# Nanobody variants against an Accumulibacter TonB family protein

The target is a TonB family protein from Accumulibacter sp., possibly a single domain.

Target sequence: MYGGAAAREVDAADSRSGAATPGTAISADDLRQYRVDLAIASRRFKRYPVLARERGWEGRVEVAVTVSAWQPRPQLSLFRSSGHAALDQQAVAMLEQASASTALPAGLKGRDFRLLLPVDFMLDDDR

Starting nanobody, numbered sequentially rather than by an antibody scheme: QVQLQESGGGLVQPGGSLRLSCSASGSSSIFDIMGWYRQALGKQRELVANISKDGNAYYIDSVKGRFTISRDNAKNMVYLQMNSLKPEDTAVYFCNAPQRVSGFYWVFLDYWGQGTQVTVSS

Predicted starting complex, target first:
């Protein structure tokens, strides 16, 4: 099931007021599109770290993309480790590069939210 | 709807202590993580400390050993004990709780308190 069936809005906190009361609802379609755009843009920056390949390390990294009304660019950070620092660092770095070339949709500008993007490192990656 | 309320800020001399508290209401589940950010005049808001529902705490280097974050899951409270305060700790301190959106395992909404002023000066 792709995003069309889940085009409901999500509530957003109004960051300027400091209160948890949502201001204007954020479009679920905008969130999905931004997440997809980041994932697509990140592909060209993905590299399997040499050390990790030599050691046979695999895993999933979850990267947080934090959008805040007070910051000019989204911030990328580790949300959940793969268990291997080399994989974690590459995942964050590739999404940092992707975010620099990915426009924040107009409906998400000035909003506070956090997205998770998974990055999988699998040595048998033709499957 | 999620509401966060801070208390415990004030004016204190260098070397003094303050304890910040934050209550969260309007959520039927425990937040995965809660934390404190601060914003000094003319600067961007920065993380100070956060703590997972399992009690794992993280601190920025400038506060390690001086600040202690804790939480009470049953009361949906988070606390920041600030000891050995320095003038550079002067800021508005904000409570933060990212809430997972129902039906969207990959999006969180950040909720913020109104902020409580901490001023460290002689």
């Amino acid at each position: 099931m792709y995003g069309g069936a889940a085009a409901r809005e999500v509530d957003a906190a109004d960051s300027r007021s400091g209160a948890a009361t949502p201001g204007t609802a954020i479009s679920a379609d905008d969130l999905r599109q931004y997440r997809v755009d980041l994932a697509i843009a990140s592909r060209r920056f993905k590299r399997y770290p040499v050390l990790a390949r030599e050691r046979g390390w695999e895993g999933r990294v979850e990267v947080a993309v934090t959008v805040s009304a007070w910051q000019p660019r989204p911030q990328l950070s580790l949300f959940r480790s793969s268990g291997h620092a080399a994989l974690d660092q590459q995942a964050v770095a590739m999404l940092e590069q992707a975010s620099a070339s990915t426009a924040l949709p107009a409906g998400l500008k000035g909003r506070d939210f956090r997205l998770l993007l998974p990055v999988d490192f699998m040595l048998d990656d033709d499957r | 709807q999620v509401q966060l309320q801070e208390s415990g800020g004030g004016l204190v001399q260098p070397g003094g202590s303050l304890r910040l508290s934050c209550s969260a209401s309007g959520s039927s589940s425990i937040f995965d993580i809660m934390g404190w950010y601060r914003q000094a005049l003319g600067k961007q808001r920065e993380l100070v400390a956060n703590i997972s529902k399992d009690g794992n705490a993280y601190y920025i280097d400038s506060v390690k050993g001086r600040f202690t974050i804790s939480r009470d899951n049953a009361k949906n409270m988070v606390y920041l004990q600030m000891n050995s305060l320095k003038p550079e700790d002067t800021a508005v301190y904000f409570c933060n709780a990212p809430q997972r959106v129902s039906g969207f395992y990959w999006v969180f909404l950040d909720y913020w308190g109104q902020g409580t002023q901490v001023t460290v000066s002689s």

All structures and binding outcomes here come from computation, and none is measured.

## CDR3 and the target's helix and strands

The nanobody mutations F104S+W106D are predicted to weaken binding. In the parent, Phe104 contacts target Arg8, Val10, Ala28 and Arg32. Trp106 lies against target Leu31, Arg32, Arg35 and Leu115 and forms a backbone hydrogen bond with Leu116. The variant has no reliable pose, possibly because small polar residues cannot cover this surface.

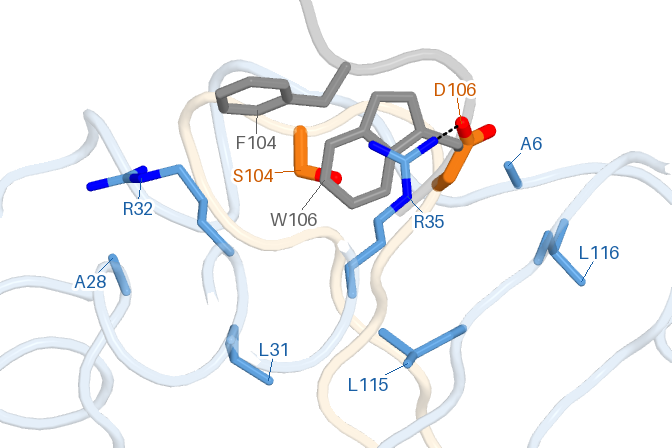
F104S+W106D near target Ala28, Leu31, Arg32 and Arg35, with old side chains gray, new ones orange and target residues blue. Only one of the repeated predictions is pictured each time, with dashes for its possible hydrogen bonds; the discussion ignores those that don't recur across predictions.

D110L is computed to be favorable and becomes the parent. Asp110 forms a salt bridge with target Arg114. In a shifted pose, Leu110 instead packs against target Asp112, Phe113 and Arg114 and makes a backbone hydrogen bond with Asp112, while binder Phe108 gains side-chain packing on Arg114. Close packing and backbone pairing appear to outweigh the ion pair.

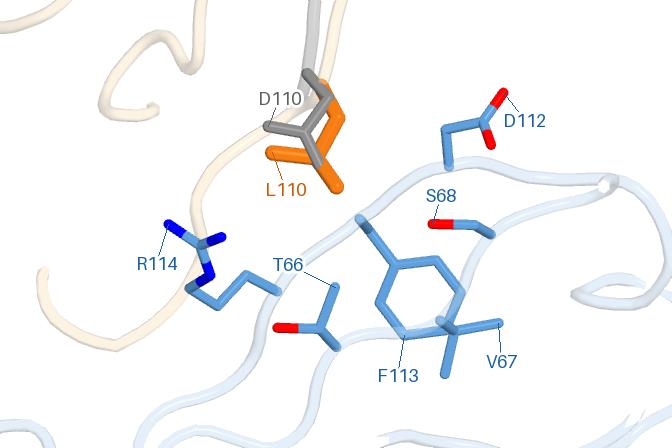
D110L beside target Asp112, Phe113 and Arg114.

## The C-terminal end of CDR3

L110F+Y111F ranks far lower than the parent. Leu110's contacts and Tyr111's contact with target Ser17 give way to an uncertain pose. A rigid ring may fit poorly at 110, but the two mutations cannot be separated.

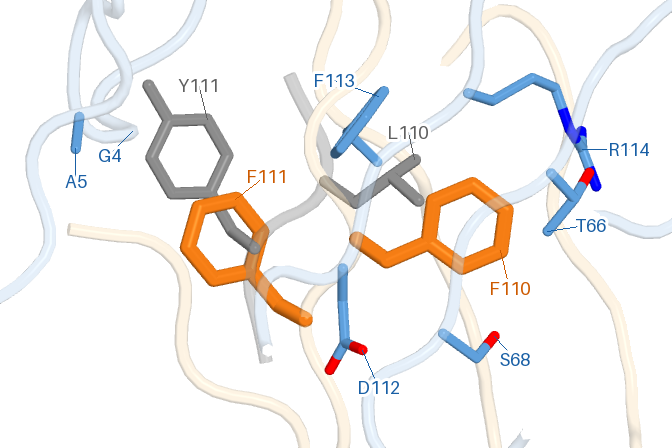
L110F+Y111F near target Thr66, Asp112, Phe113 and Arg114.

On its own, Y111R is predicted to be deleterious. The pose moves, and Arg111 finds no stable contact to replace that with target Ser17. The tyrosine may also support the loop's shape, although the contacts do not establish this.

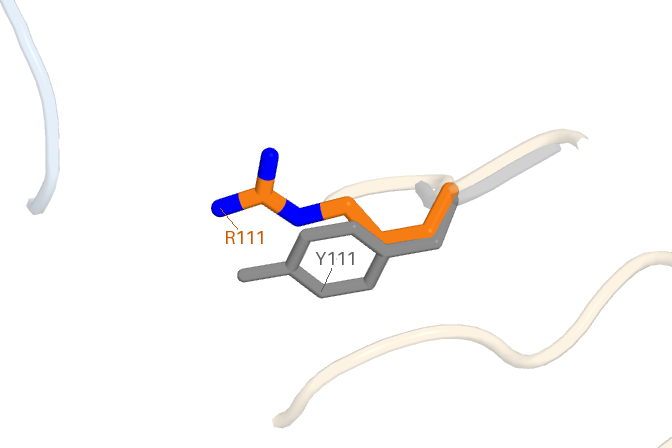
Y111R, with the parent overlaid on the new pose and no target residue close enough to draw.

F108Y+Y111E is predicted to diminish binding. The nanobody adopts a different pose, in which Tyr108 keeps the backbone hydrogen bond to target Arg114 and the packing on Arg114 and Leu116, but loses Phe79. Glu111 has no persistent partner. Either the added hydroxyl near a nonpolar patch or the loss of Tyr111 could be responsible.

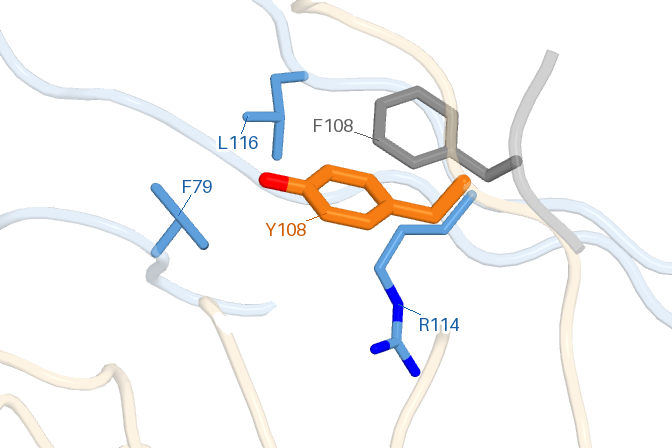
F108Y near target Phe79, Arg114 and Leu116, with the parent overlaid on the new pose.

The L110Y+Y111S variant is computed to be strongly unfavorable. No dependable pose emerges, so its new contacts cannot be read. Like L110F+Y111F, it combines a ring at 110 with the removal of Tyr111.

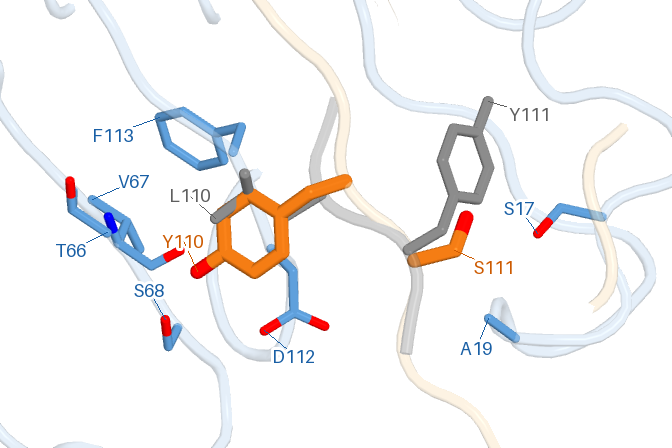
L110Y+Y111S overlaid on the parent's pose, near target Ser17, Thr66, Asp112 and Phe113.

## CDR3 and the neighboring loops

Y58K+L109I is predicted to strengthen binding, and both mutations are carried forward. Position 58, in CDR2, has no lasting target contact with either residue. Position 109 trades target Val10 for Ile26 as the pose shifts, and binder Phe104 loses target Arg32. The branched isoleucine may suit this nonpolar contact, but neither mutation is tested alone.

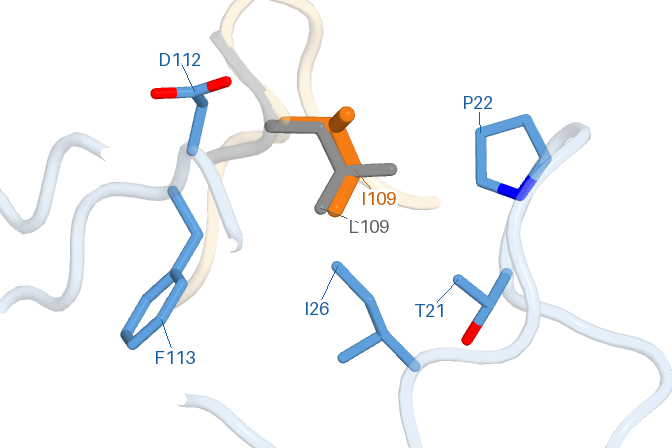
L109I near target Ile26 and Phe113, with the parent overlaid on the new pose.

Y105D+L110Y is predicted to weaken binding sharply. Tyr105 only grazes target Arg35 and Leu116, and Asp105 grazes just Leu116. Tyr110 retains the backbone bond to target Asp112 but loses Phe113, while binder Phe108 loses target Phe79. New contacts from binder Phe104 to target Arg32 and binder Trp112 to target Asp112 evidently do not compensate. With Tyr111 intact here, suspicion of a ring at 110 grows, though Asp105 may contribute.

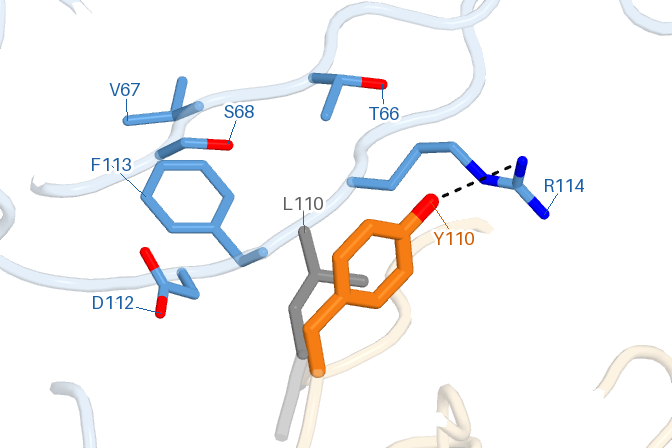
L110Y beside target Thr66, Asp112, Phe113 and Arg114.

I33T+P98V is predicted to boost binding substantially and becomes the parent. Position 33, in CDR1, makes no stable target contact before or after, and both proline and valine at 98 merely brush target Arg114. The pose shifts and binder Phe104 gains target Arg8, which hardly explains so large a change. Replacing a rigid proline at the base of CDR3 might let the loop settle better, but Thr33 could matter as well.

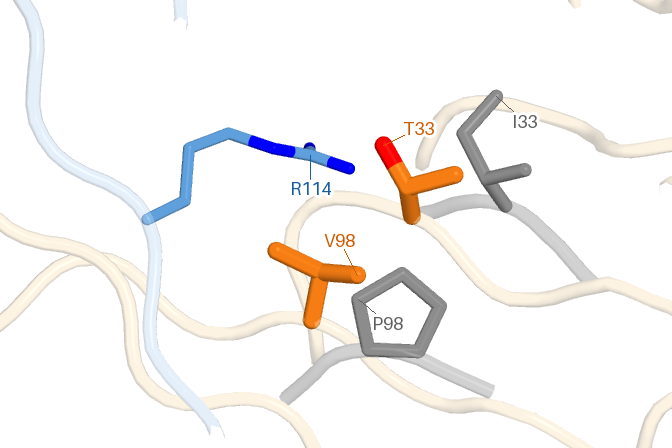
P98V and I33T with target Arg114.

## The middle of CDR3

F104W+Y111I ranks lower. Phe104 spans target Arg8, Val10 and Ala28, whereas Trp104 keeps only Ala28. Ile111 loses the tyrosine's faint contacts with target Ala12 and Ala13, and binder Val101 leaves target Val10. The larger ring may displace the loop, although losing Tyr111 is a competing explanation.

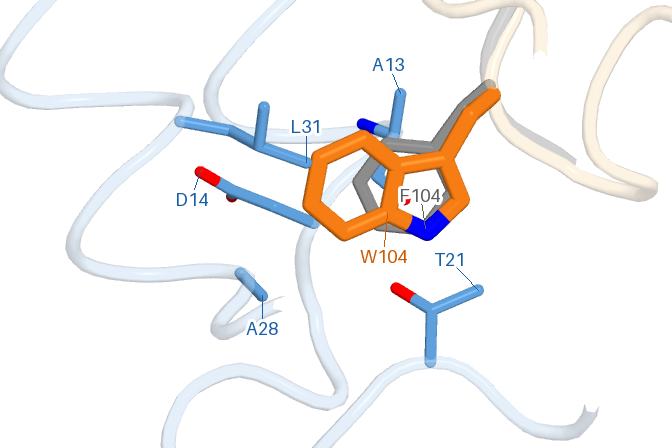
F104W near target Ala28 and Leu31, with the parent overlaid on the new pose.

W106G+V107I is predicted to be neutral, and the parent is retained. Gly106 loses the tryptophan's packing but keeps the backbone bond to target Leu116 and adds one to Arg35. Ile107 extends the valine's contacts with target Leu31 and Leu115 to Arg32 and Arg35, apparently filling in for the missing ring. Elsewhere, binder Tyr105 gains hydrogen bonds to target Arg35 and Glu62, and Phe104 exchanges target Arg8 for Arg32. Binder Val101 and Phe108 lose target Val10 and Phe79, respectively.

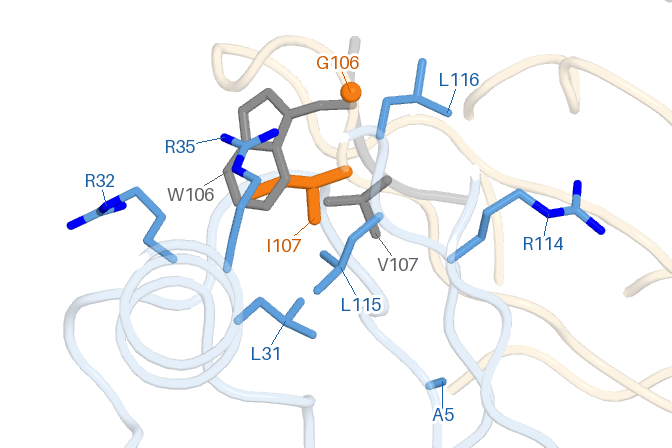
W106G+V107I near target Leu31, Arg32, Arg35, Leu115 and Leu116.

W106L+L110Q is predicted to be strongly deleterious. Both positions pack and pair backbones with the target in the parent, but the variant cannot be placed reliably. A polar glutamine may serve poorly at 110, and Leu106 has no enlarged neighbor to help cover the helix. Their separate effects are unknown.

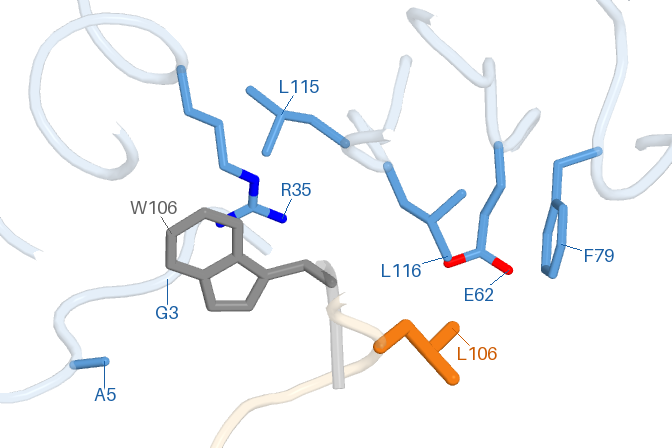
W106L overlaid on the parent's pose, near target Arg35, Leu115 and Leu116.

G26N+V101K ranks level with the parent and is not adopted. Position 26, in CDR1, stays out of steady contact. Lys101 packs on target Leu31 in place of the valine's Val10 contact, presumably through its aliphatic stem, and binder Phe104 swaps target Arg8 for Arg32. These exchanges appear to balance.

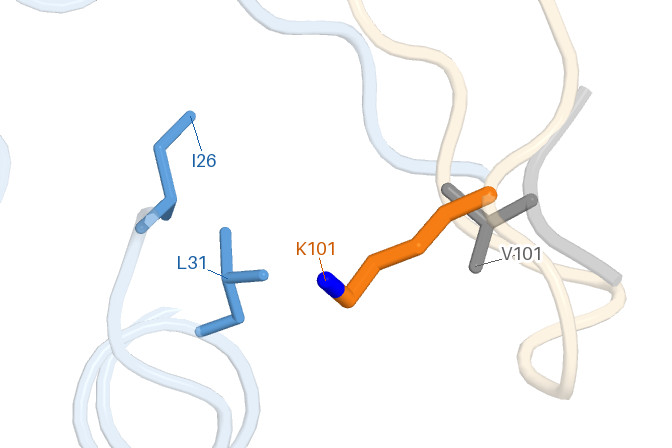
V101K near target Ile26 and Leu31, with the parent overlaid on the new pose.

## CDR3 along the target strand

L110P is computed to be unfavorable. Pro110 still touches target Asp112 and Phe113 but loses Arg114 and the backbone bond to Asp112, consistent with proline's lack of an amide hydrogen. Binder Val107 also loses target Leu115, and binder Trp112 loses target Asp112, while Phe104 regains target Arg32.

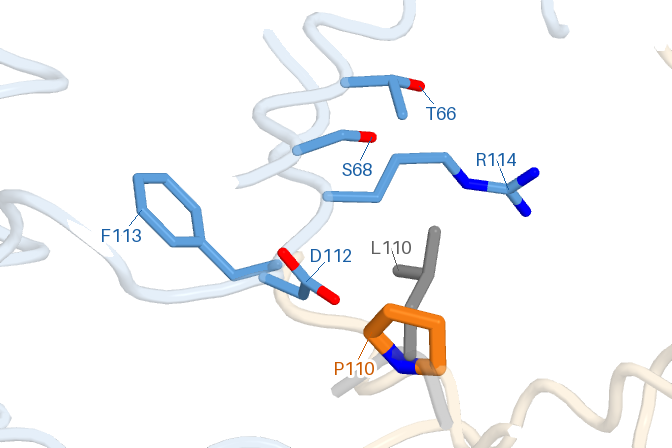
L110P beside target Asp112, Phe113 and Arg114.

V107A leaves predicted binding essentially unchanged, so the parent stands. Valine's packing on target Leu31 and Leu115 shrinks to light contact with these residues and Arg114. Binder Ile109 gains target Ile26, and Phe108 loses target Phe79. With Trp106 present, bulk at 107 appears dispensable.

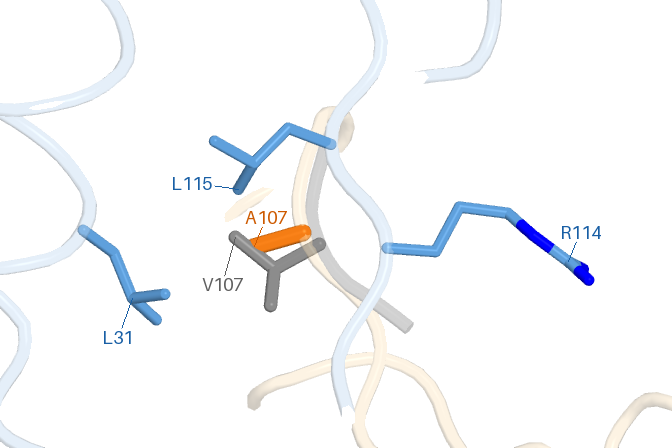
V107A near target Leu31, Arg114 and Leu115.

V101I+L110M is predicted to diminish binding. Ile101 loses the contact with target Val10, and binder Phe104 loses target Arg8. Met110 preserves the backbone bond and the packing on target Asp112 and Phe113, but reaches Thr66 instead of Arg114. Either conservative change may disturb the fit.

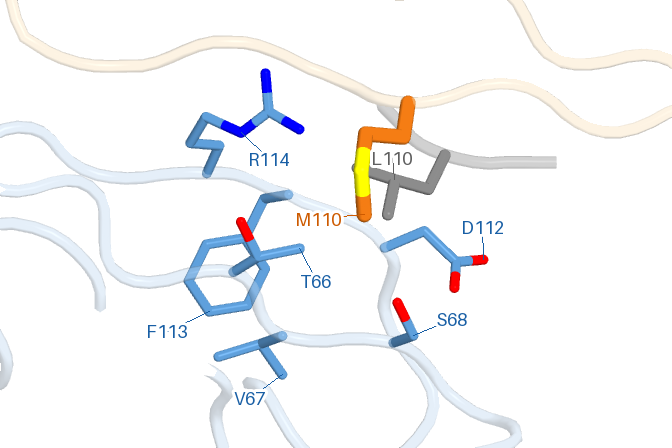
L110M near target Thr66, Asp112, Phe113 and Arg114.

## What the target wants from a binder

The highest-ranked design carries I33T+Y58K+P98V+L109I+D110L. It ranks far above the starting nanobody and has a confidently predicted interface.

Final sequence: QVQLQESGGGLVQPGGSLRLSCSASGSSSIFDTMGWYRQALGKQRELVANISKDGNAKYIDSVKGRFTISRDNAKNMVYLQMNSLKPEDTAVYFCNAVQRVSGFYWVFILYWGQGTQVTVSS

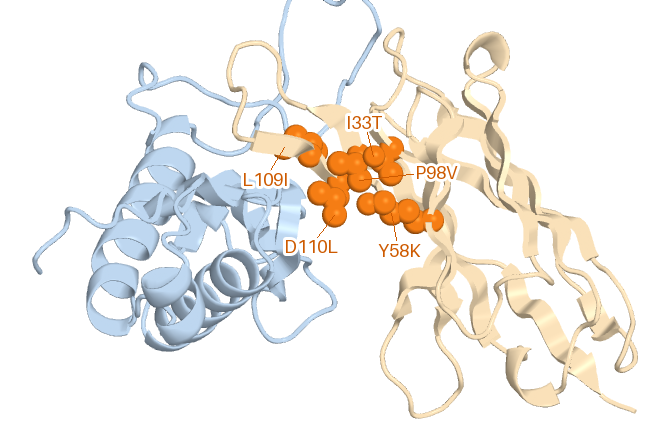
The final complex, with the target pale blue, the binder pale orange and side chains that differ from the start as orange spheres.

The predictions favor a largely hydrophobic CDR3 whose backbone pairs with the target: binder 106 with Leu116, 108 with Arg114 and 110 with Asp112. Leucine is the best residue tried at 110, where it packs against the target rather than forming a salt bridge. Phe108 covers target Phe79, Arg114 and Leu116. Trp106 and Val107 cover the surface around target Leu31 and Leu115, although glycine at 106 is tolerated alongside isoleucine at 107.

At the edges, binder Phe104 and Val101 meet target Val10, Ile109 meets target Ala12, and framework Arg45 and Trp112 rest on target Trp70. The predictions also favor keeping the pairs Thr33 with Val98 and Lys58 with Ile109, whose benefits the contacts explain poorly.

Proline at 110 and arginine at 111 are each predicted to be deleterious alone. Evidence from paired mutations further argues against aromatic rings at 110, other replacements of Tyr111, and small polar residues at both 104 and 106.